Designing a minibinder against UPF0250 protein AMJ58_02220

A binder at this site had to cover exposed hydrophobic side chains on a set of beta strands while accommodating the lysine, arginines and serines beside them. Burying nonpolar surface is generally favorable, but taking water away from polar groups is costly unless they find new partners. The target was UPF0250 protein AMJ58_02220 from unclassified Gammaproteobacteria, possibly one domain of it.

Target sequence: MSGHDDLFEFPCEFPIKVMGHDTEAFRSLTLAIVERHAGPLPATRISQRSSSRGRFLSMTYTITAQSRDQLDDIYRELSASGVVLVAL

Starting binder, 69 residues: NPIIDKLEKLVEAGEMDEEDLYDLLGDIVEAYEVRIKKGGGFRREFEEFLEDAEKLVEKVRERKRRRRR

In silico complex, binder last:
Amino acid sequence: MSGHDDLFEFPCEFPIKVMGHDTEAFRSLTLAIVERHAGPLPATRISQRSSSRGRFLSMTYTITAQSRDQLDDIYRELSASGVVLVAL
Amino acid sequence: NPIIDKLEKLVEAGEMDEEDLYDLLGDIVEAYEVRIKKGGGFRREFEEFLEDAEKLVEKVRERKRRRRR
Repeated sequence: MSGHDDLFEFPCEFPIKVMGHDTEAFRSLTLAIVERHAGPLPATRISQRSSSRGRFLSMTYTITAQSRDQLDDIYRELSASGVVLVAL
Repeated sequence: NPIIDKLEKLVEAGEMDEEDLYDLLGDIVEAYEVRIKKGGGFRREFEEFLEDAEKLVEKVRERKRRRRR
């Protein structure tokens, strides 16, 4: 989450979107990071989209965000994972 | 824009083709539209992203015309 957006009141529904190469590491690590901070996510909170050529995967994890600090921590860990090309 | 900078590097390295670039950009636009609809202040960030994305798309189109492949 960038530092230039207006914050909503927490708690709120927040769709965390990550993109990367379609690998097992990308799928498993991004989910693990999100669930460590936000708790287990049911399948209804997880969506994915593959690129036309199948090389890239976009995952959307919709959480009930509790604070700006929680979101910042999640994005920091996603960025540090080494498998995330884009997080927003 | 750090997202656009990263995508441009992937295209320049041959790791992402034009079709993959357009797919990812479209998905990012959709994500911003959702956040703006939820009443967030993401509009300025989205506008800046769109400007940089447009420049990247034009750069990729110009390079394709020059390659003759």

All structures were predicted, and the binding outcomes were computed from their interfaces rather than measured.

At the start, the binder's second helix lay across the strands, reaching from the target's Arg53 and Arg55, past Met19 and Lys17, to Phe8. Its first helix rested on the target's Leu85 and Val86. Each candidate was made from the best design so far, called the parent.

1. E15K reversed the charge of a binder loop residue that only grazed the target's His21, Arg55 and Phe56. The mutation was predicted to be tolerated, and the parent stayed. Lys15 also remained at the fringe, which probably explained why its charge mattered little.

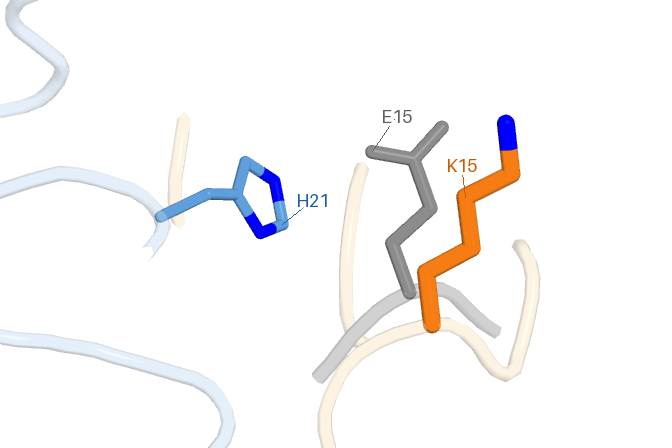
E15K is shown near the target's His21, with the old side chain gray, the new one orange and target residues blue. Each close-up shows one of several predicted models, with close polar atoms joined by dashes; the text counts only contacts that most of the models share.

2. G41I and F42L altered the loop after the second helix, where Gly41 brushed the target's Asp5 and Phe42 its Met1. Predicted binding was about the same, and neither was kept. The new residues traded those faint contacts, apparently adding little buried surface, while binder Leu24 lost its packing on target Met19.

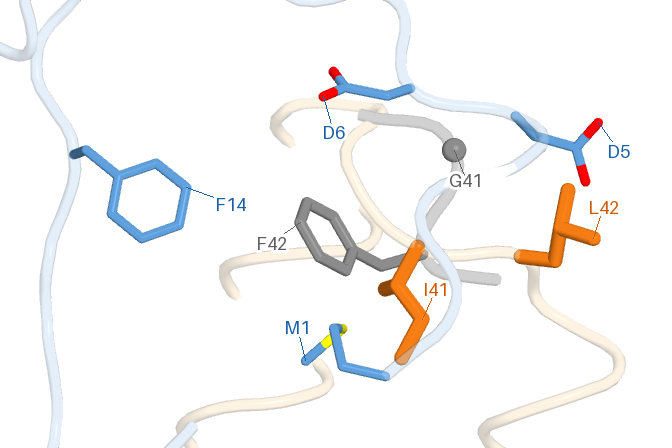
G41I and F42L are shown with the target's Met1, Asp5, Asp6 and Phe14.

3. E15W and L24F enlarged the binder's peripheral Glu15 and its Leu24, which sat against the target's Met19 and Phe56. This candidate underperformed the parent in silico. Both positions kept their partners, but binder Asp20 stopped packing against target Arg53, and binder Arg35 lost a hydrogen bond to the target's Pro15 backbone. Added bulk may have shifted the helix, though neither mutation was tested alone.

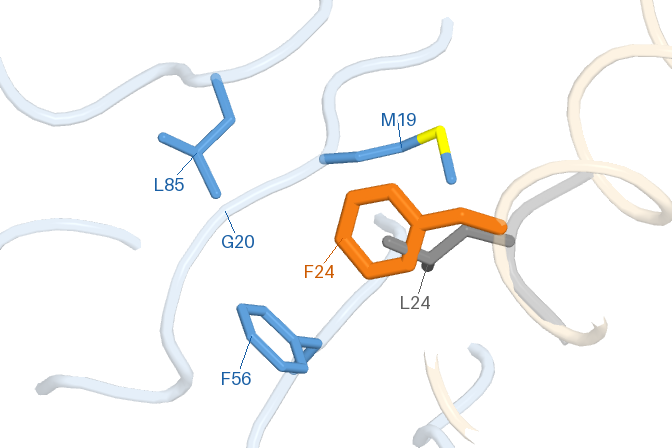
L24F appears beside the target's Met19, Gly20, Phe56 and Leu85.

4. E15R and E45D changed two marginal binder residues: Glu15, near the target's His21, Arg55 and Phe56, and third-helix Glu45, near its Ser2. The pair was expected neither to help nor to hurt, and was set aside. Arg15 stayed peripheral and Asp45 met the target's His4, a contact perhaps too exposed to matter.

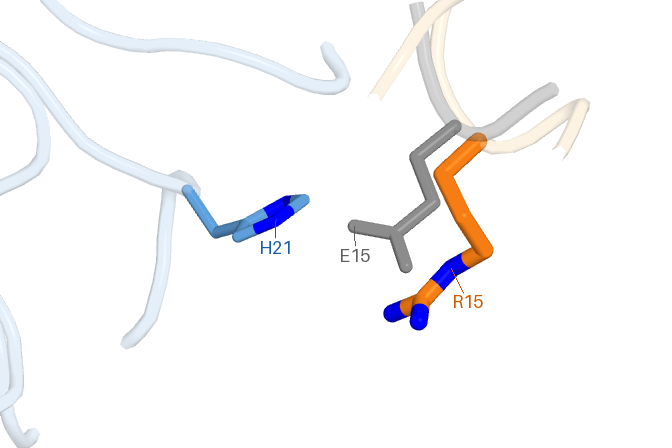
E15R is drawn with the target's His21.

5. D23W and D27N removed two charges from the second helix. Asp23 had touched the target's Ser51 and hydrogen-bonded to Ser52. Asp27 had formed salt bridges with the target's Lys17 and Arg49, touched Met19 and hydrogen-bonded to Ser58. The candidate was predicted to bind better and became the parent. Trp23 spread over the target's Arg49, Ser50, Ser51, Phe56, Leu57 and Ser58, while Asn27 hydrogen-bonded to its Lys17 and Arg49. Binder Glu30 also gained a salt bridge to Lys17. The broad indole ring plausibly repaid the lost polar interactions, but the gain belonged to the pair.

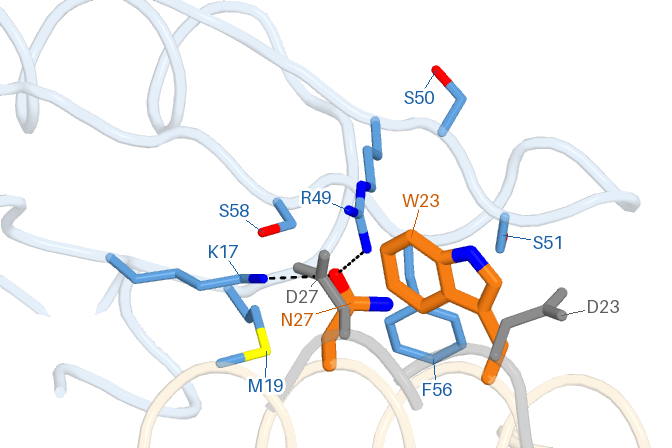
D23W and D27N are shown among the target's Lys17, Met19, Arg49, Ser51, Phe56 and Ser58.

6. M16Y and I28V changed the binder's loop residue Met16, which lay on target Phe56, and second-helix Ile28, which contacted target Met19, Val86 and Leu88. Together they were expected to hurt. Tyr16 still met Phe56, but the shorter Val28 no longer reached Leu88. Either thinner hydrophobic packing or a poorly fitting ring could have been responsible.

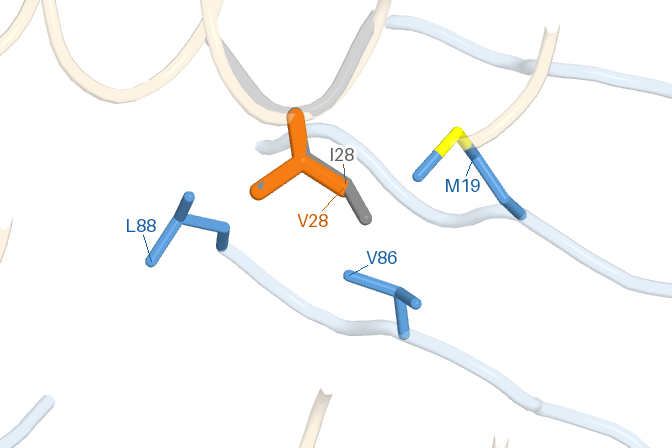
I28V is shown with the target's Met19, Val86 and Leu88.

7. D20E lengthened an acidic side chain early in the second helix, where Asp20 paired with the target's Arg55 and touched its Phe56. The candidate outperformed the parent in silico and replaced it. Glu20 had the same partners, and binder Leu24 lost contact with Phe56, so the contacts did not explain the gain. The extra methylene may have allowed a less strained salt bridge.

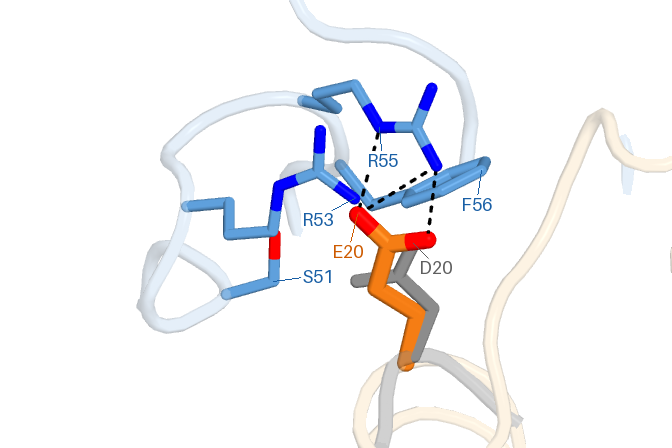
D20E appears with the target's Ser51, Arg53, Arg55 and Phe56.

8. E20H and R35Y replaced that glutamate, the partner of target Arg55 and Phe56, and Arg35 farther along the helix, which hydrogen-bonded to target Tyr75 and leaned on Leu88. The combination was predicted to be severely damaging. His20 touched both former partners without a salt bridge. Tyr35 contacted the target's Phe14, Pro15 and Leu88 but lost the bond to Tyr75, and binder Ala31 and Tyr32 lost packing too. Removing polar anchors at both ends of the helix was a plausible cause, although their shares could not be separated.

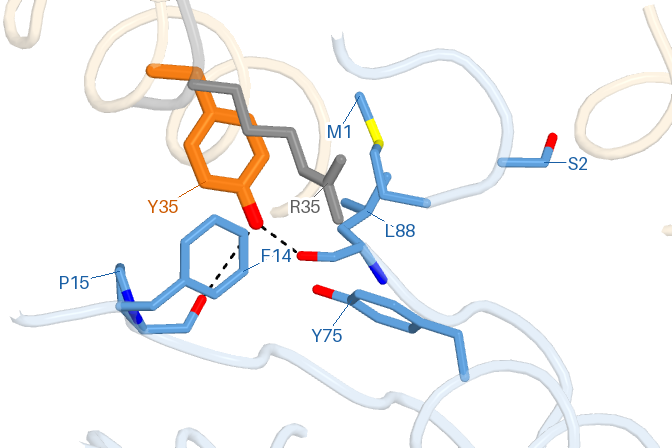
R35Y is drawn near the target's Phe14, Pro15, Tyr75 and Leu88.

9. E20Q exchanged the binder carboxylate facing target Arg55 for a neutral amide of similar size. This candidate was predicted to bind worse. Gln20 still lay against the target's Phe56, but the salt bridge was gone, and packing gained elsewhere did not compensate. As a single mutation, it suggested that negative charge mattered here along with length.

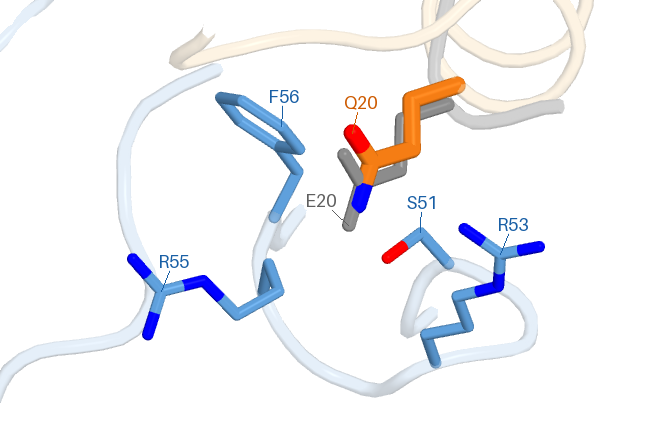
E20Q is shown with the target's Ser51, Arg53, Arg55 and Phe56.

10. W23D and N27D restored the original aspartates in place of Trp23, which covered the target's surface around Ser51 and Phe56, and Asn27, which bonded to its Lys17 and Arg49. In silico, the reversal underperformed. Asp23 regained its bonds to target Ser52 and Asp27 its salt bridges, but the broad aromatic contact disappeared. Those polar interactions probably returned less once the cost of dehydrating the carboxylates was paid.

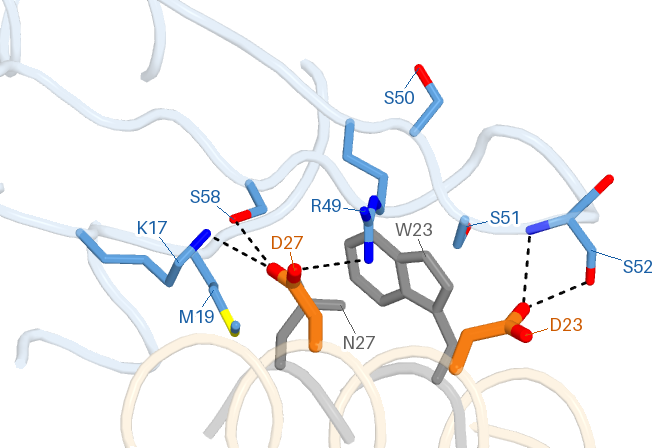
W23D and N27D appear among the target's Lys17, Met19, Arg49, Ser51, Ser52 and Ser58.

11. K38M and G39S changed the end of the second helix. Lys38 had hydrogen-bonded to the target's Glu13 backbone and rested on Pro15, while Gly39 skimmed its Asp6 and Phe8. The pair was predicted to be advantageous and was carried forward. Met38 nestled among the target's Phe8, Phe14 and Pro15, Ser39 met Phe8, and binder Arg35 gained packing on both phenylalanines. A flexible, uncharged side chain likely suited this nonpolar patch, though replacing glycine may also have steadied the helix.

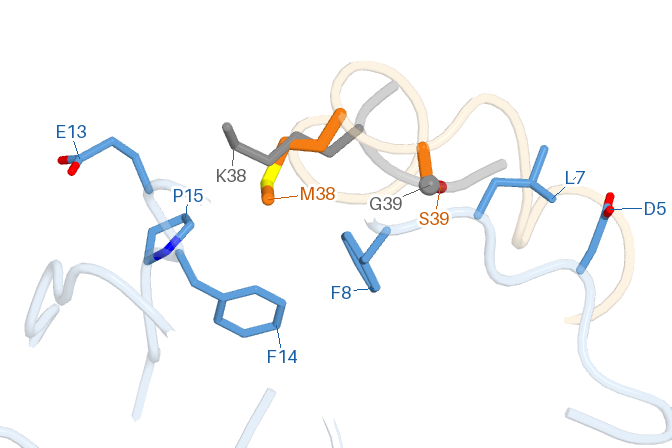
K38M and G39S are shown beside the target's Phe8, Glu13, Phe14 and Pro15.

12. W23D and G41I replaced the binder tryptophan lying across target Arg49 to Ser51 and Phe56 to Ser58, and a loop glycine with no lasting contact. The result was predicted to bind worse. Asp23 reached only the target's Ser51 and Ser52, Ile41 met its His4 and Asp5, and binder Asn27 let go of target Lys17. Because G41I had been tolerated in candidate 2, losing tryptophan was the likelier cause.

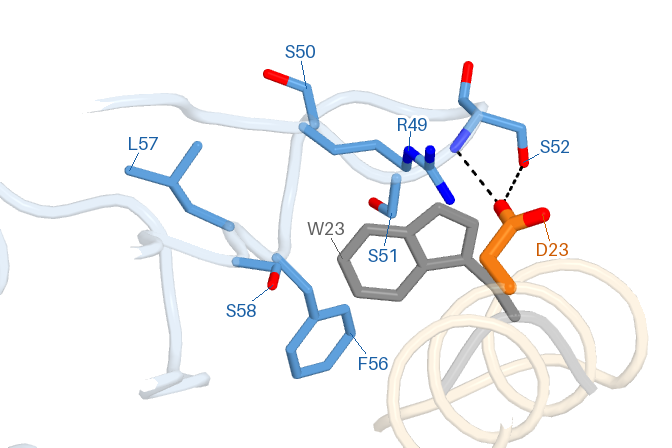
W23D is drawn with the target's Arg49 to Ser52 and Phe56 to Ser58.

13. K6I and E30Y replaced first-helix Lys6, which touched target Leu85 and hydrogen-bonded to its backbone, and second-helix Glu30, which paired with target Arg49. Computed binding hardly changed, so the parent remained. Ile6 only brushed Leu85, and Tyr30 found no stable partner. The lost interactions apparently contributed little, perhaps because water competed for them.

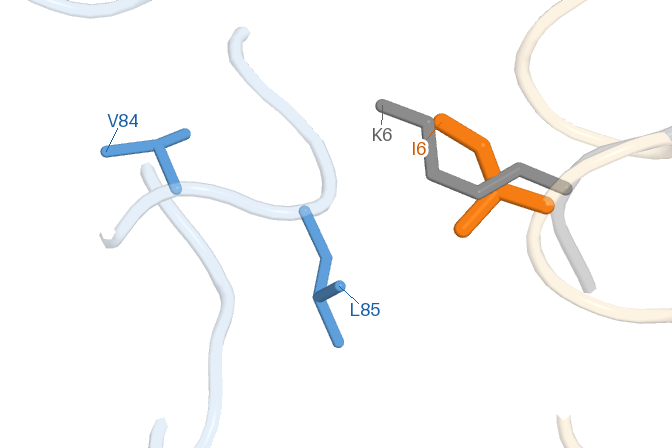
K6I appears next to the target's Val84 and Leu85.

14. E15Y and R35E changed the binder's Glu15, at the edge of target Arg55 and Phe56, and its Arg35, which lay on target Phe8 and Phe14 and bonded to Tyr75 and the Leu88 backbone. The mutations were expected to hurt. Tyr15 stayed peripheral, while Glu35 kept only glancing contacts. Position 35 was the likelier source, since glutamate is shorter and cannot donate arginine's hydrogen bonds.

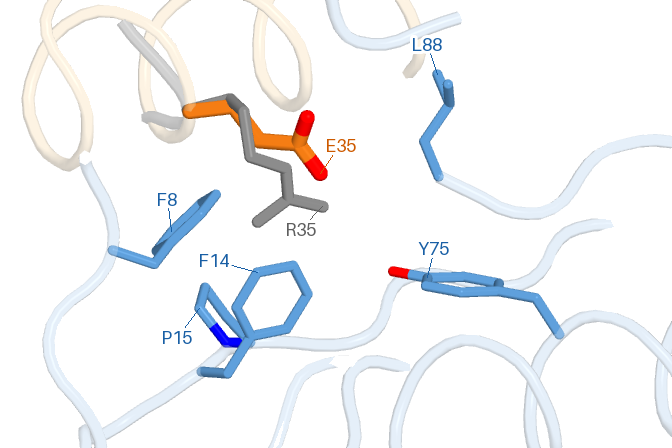
R35E is shown among the target's Phe8, Phe14, Pro15, Tyr75 and Leu88.

15. M16W put tryptophan in place of the binder's loop methionine on target Phe56. The candidate was predicted to bind far worse. Trp16 kept that contact and added target Leu85, while binder Arg35 came off target Phe8. These changes hardly explained so large a loss. A rigid ring may have fitted poorly where methionine could bend, which would also agree with candidate 6.

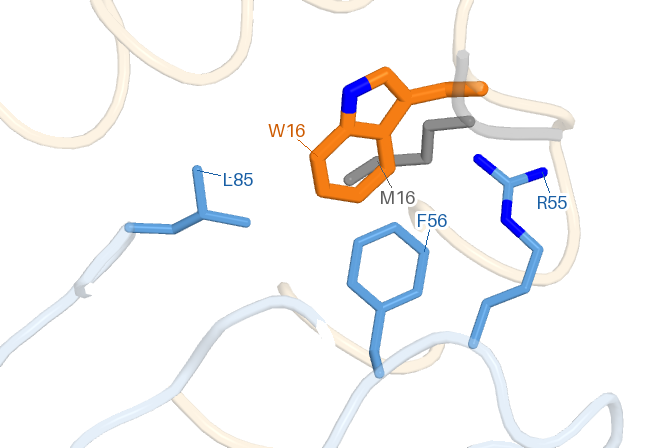
M16W is drawn beside the target's Arg55, Phe56 and Leu85.

16. F42L trimmed a binder loop residue that by then rested on the target's Phe8. The change was predicted to be tolerated but was not adopted. Leu42 met the target's Ser2 instead, and binder Ser39 gained contact with target Asp6, suggesting that this edge could rearrange at little cost.

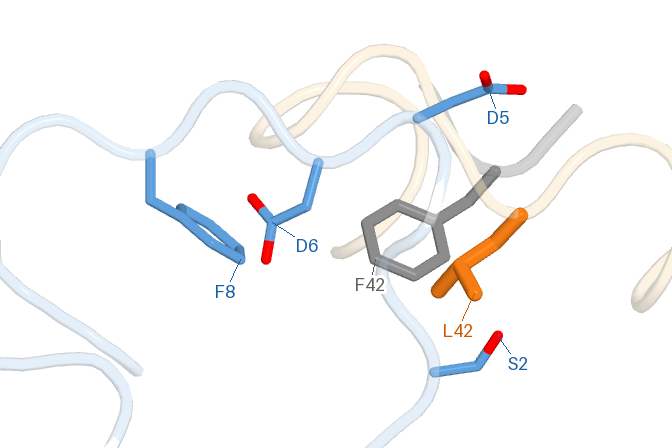
F42L is shown with the target's Ser2, Asp5, Asp6 and Phe8.

The best design was candidate 11, carrying D20E, D23W, D27N, K38M and G39S. It was predicted to bind far better than the start, and its interface was modelled with confidence.

Final sequence: NPIIDKLEKLVEAGEMDEEELYWLLGNIVEAYEVRIKMSGGFRREFEEFLEDAEKLVEKVRERKRRRRR

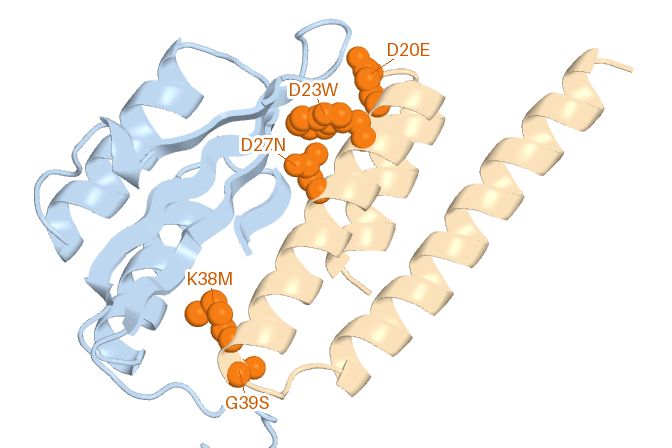
The final complex is shown with the target pale blue, the binder pale orange and side chains that differ from the start as orange spheres.

The predictions favored an interface carried mainly by the binder's second helix. At position 20, facing target Arg55, glutamate was preferred to both aspartate and glutamine. Tryptophan at 23 together with neutral asparagine at 27 suited the target's surface around Arg49, Phe56 and Lys17, and methionine at 38 with serine at 39 suited its Phe8, Phe14 and Pro15 patch. Flexible methionine at 16 was strongly preferred to tryptophan. On evidence from paired mutations only, the predictions also favored keeping the binder's aliphatic Leu24 and Ile28 over target Met19, and its Arg35 within reach of target Tyr75 and Leu88. They disfavored aromatic bulk at 16, loss of the charge at 20, a return to aspartate at 23, and pairs that replaced Arg35, while the changes tried at binder positions 6, 15, 30, 41, 42 and 45 brought no predicted gain.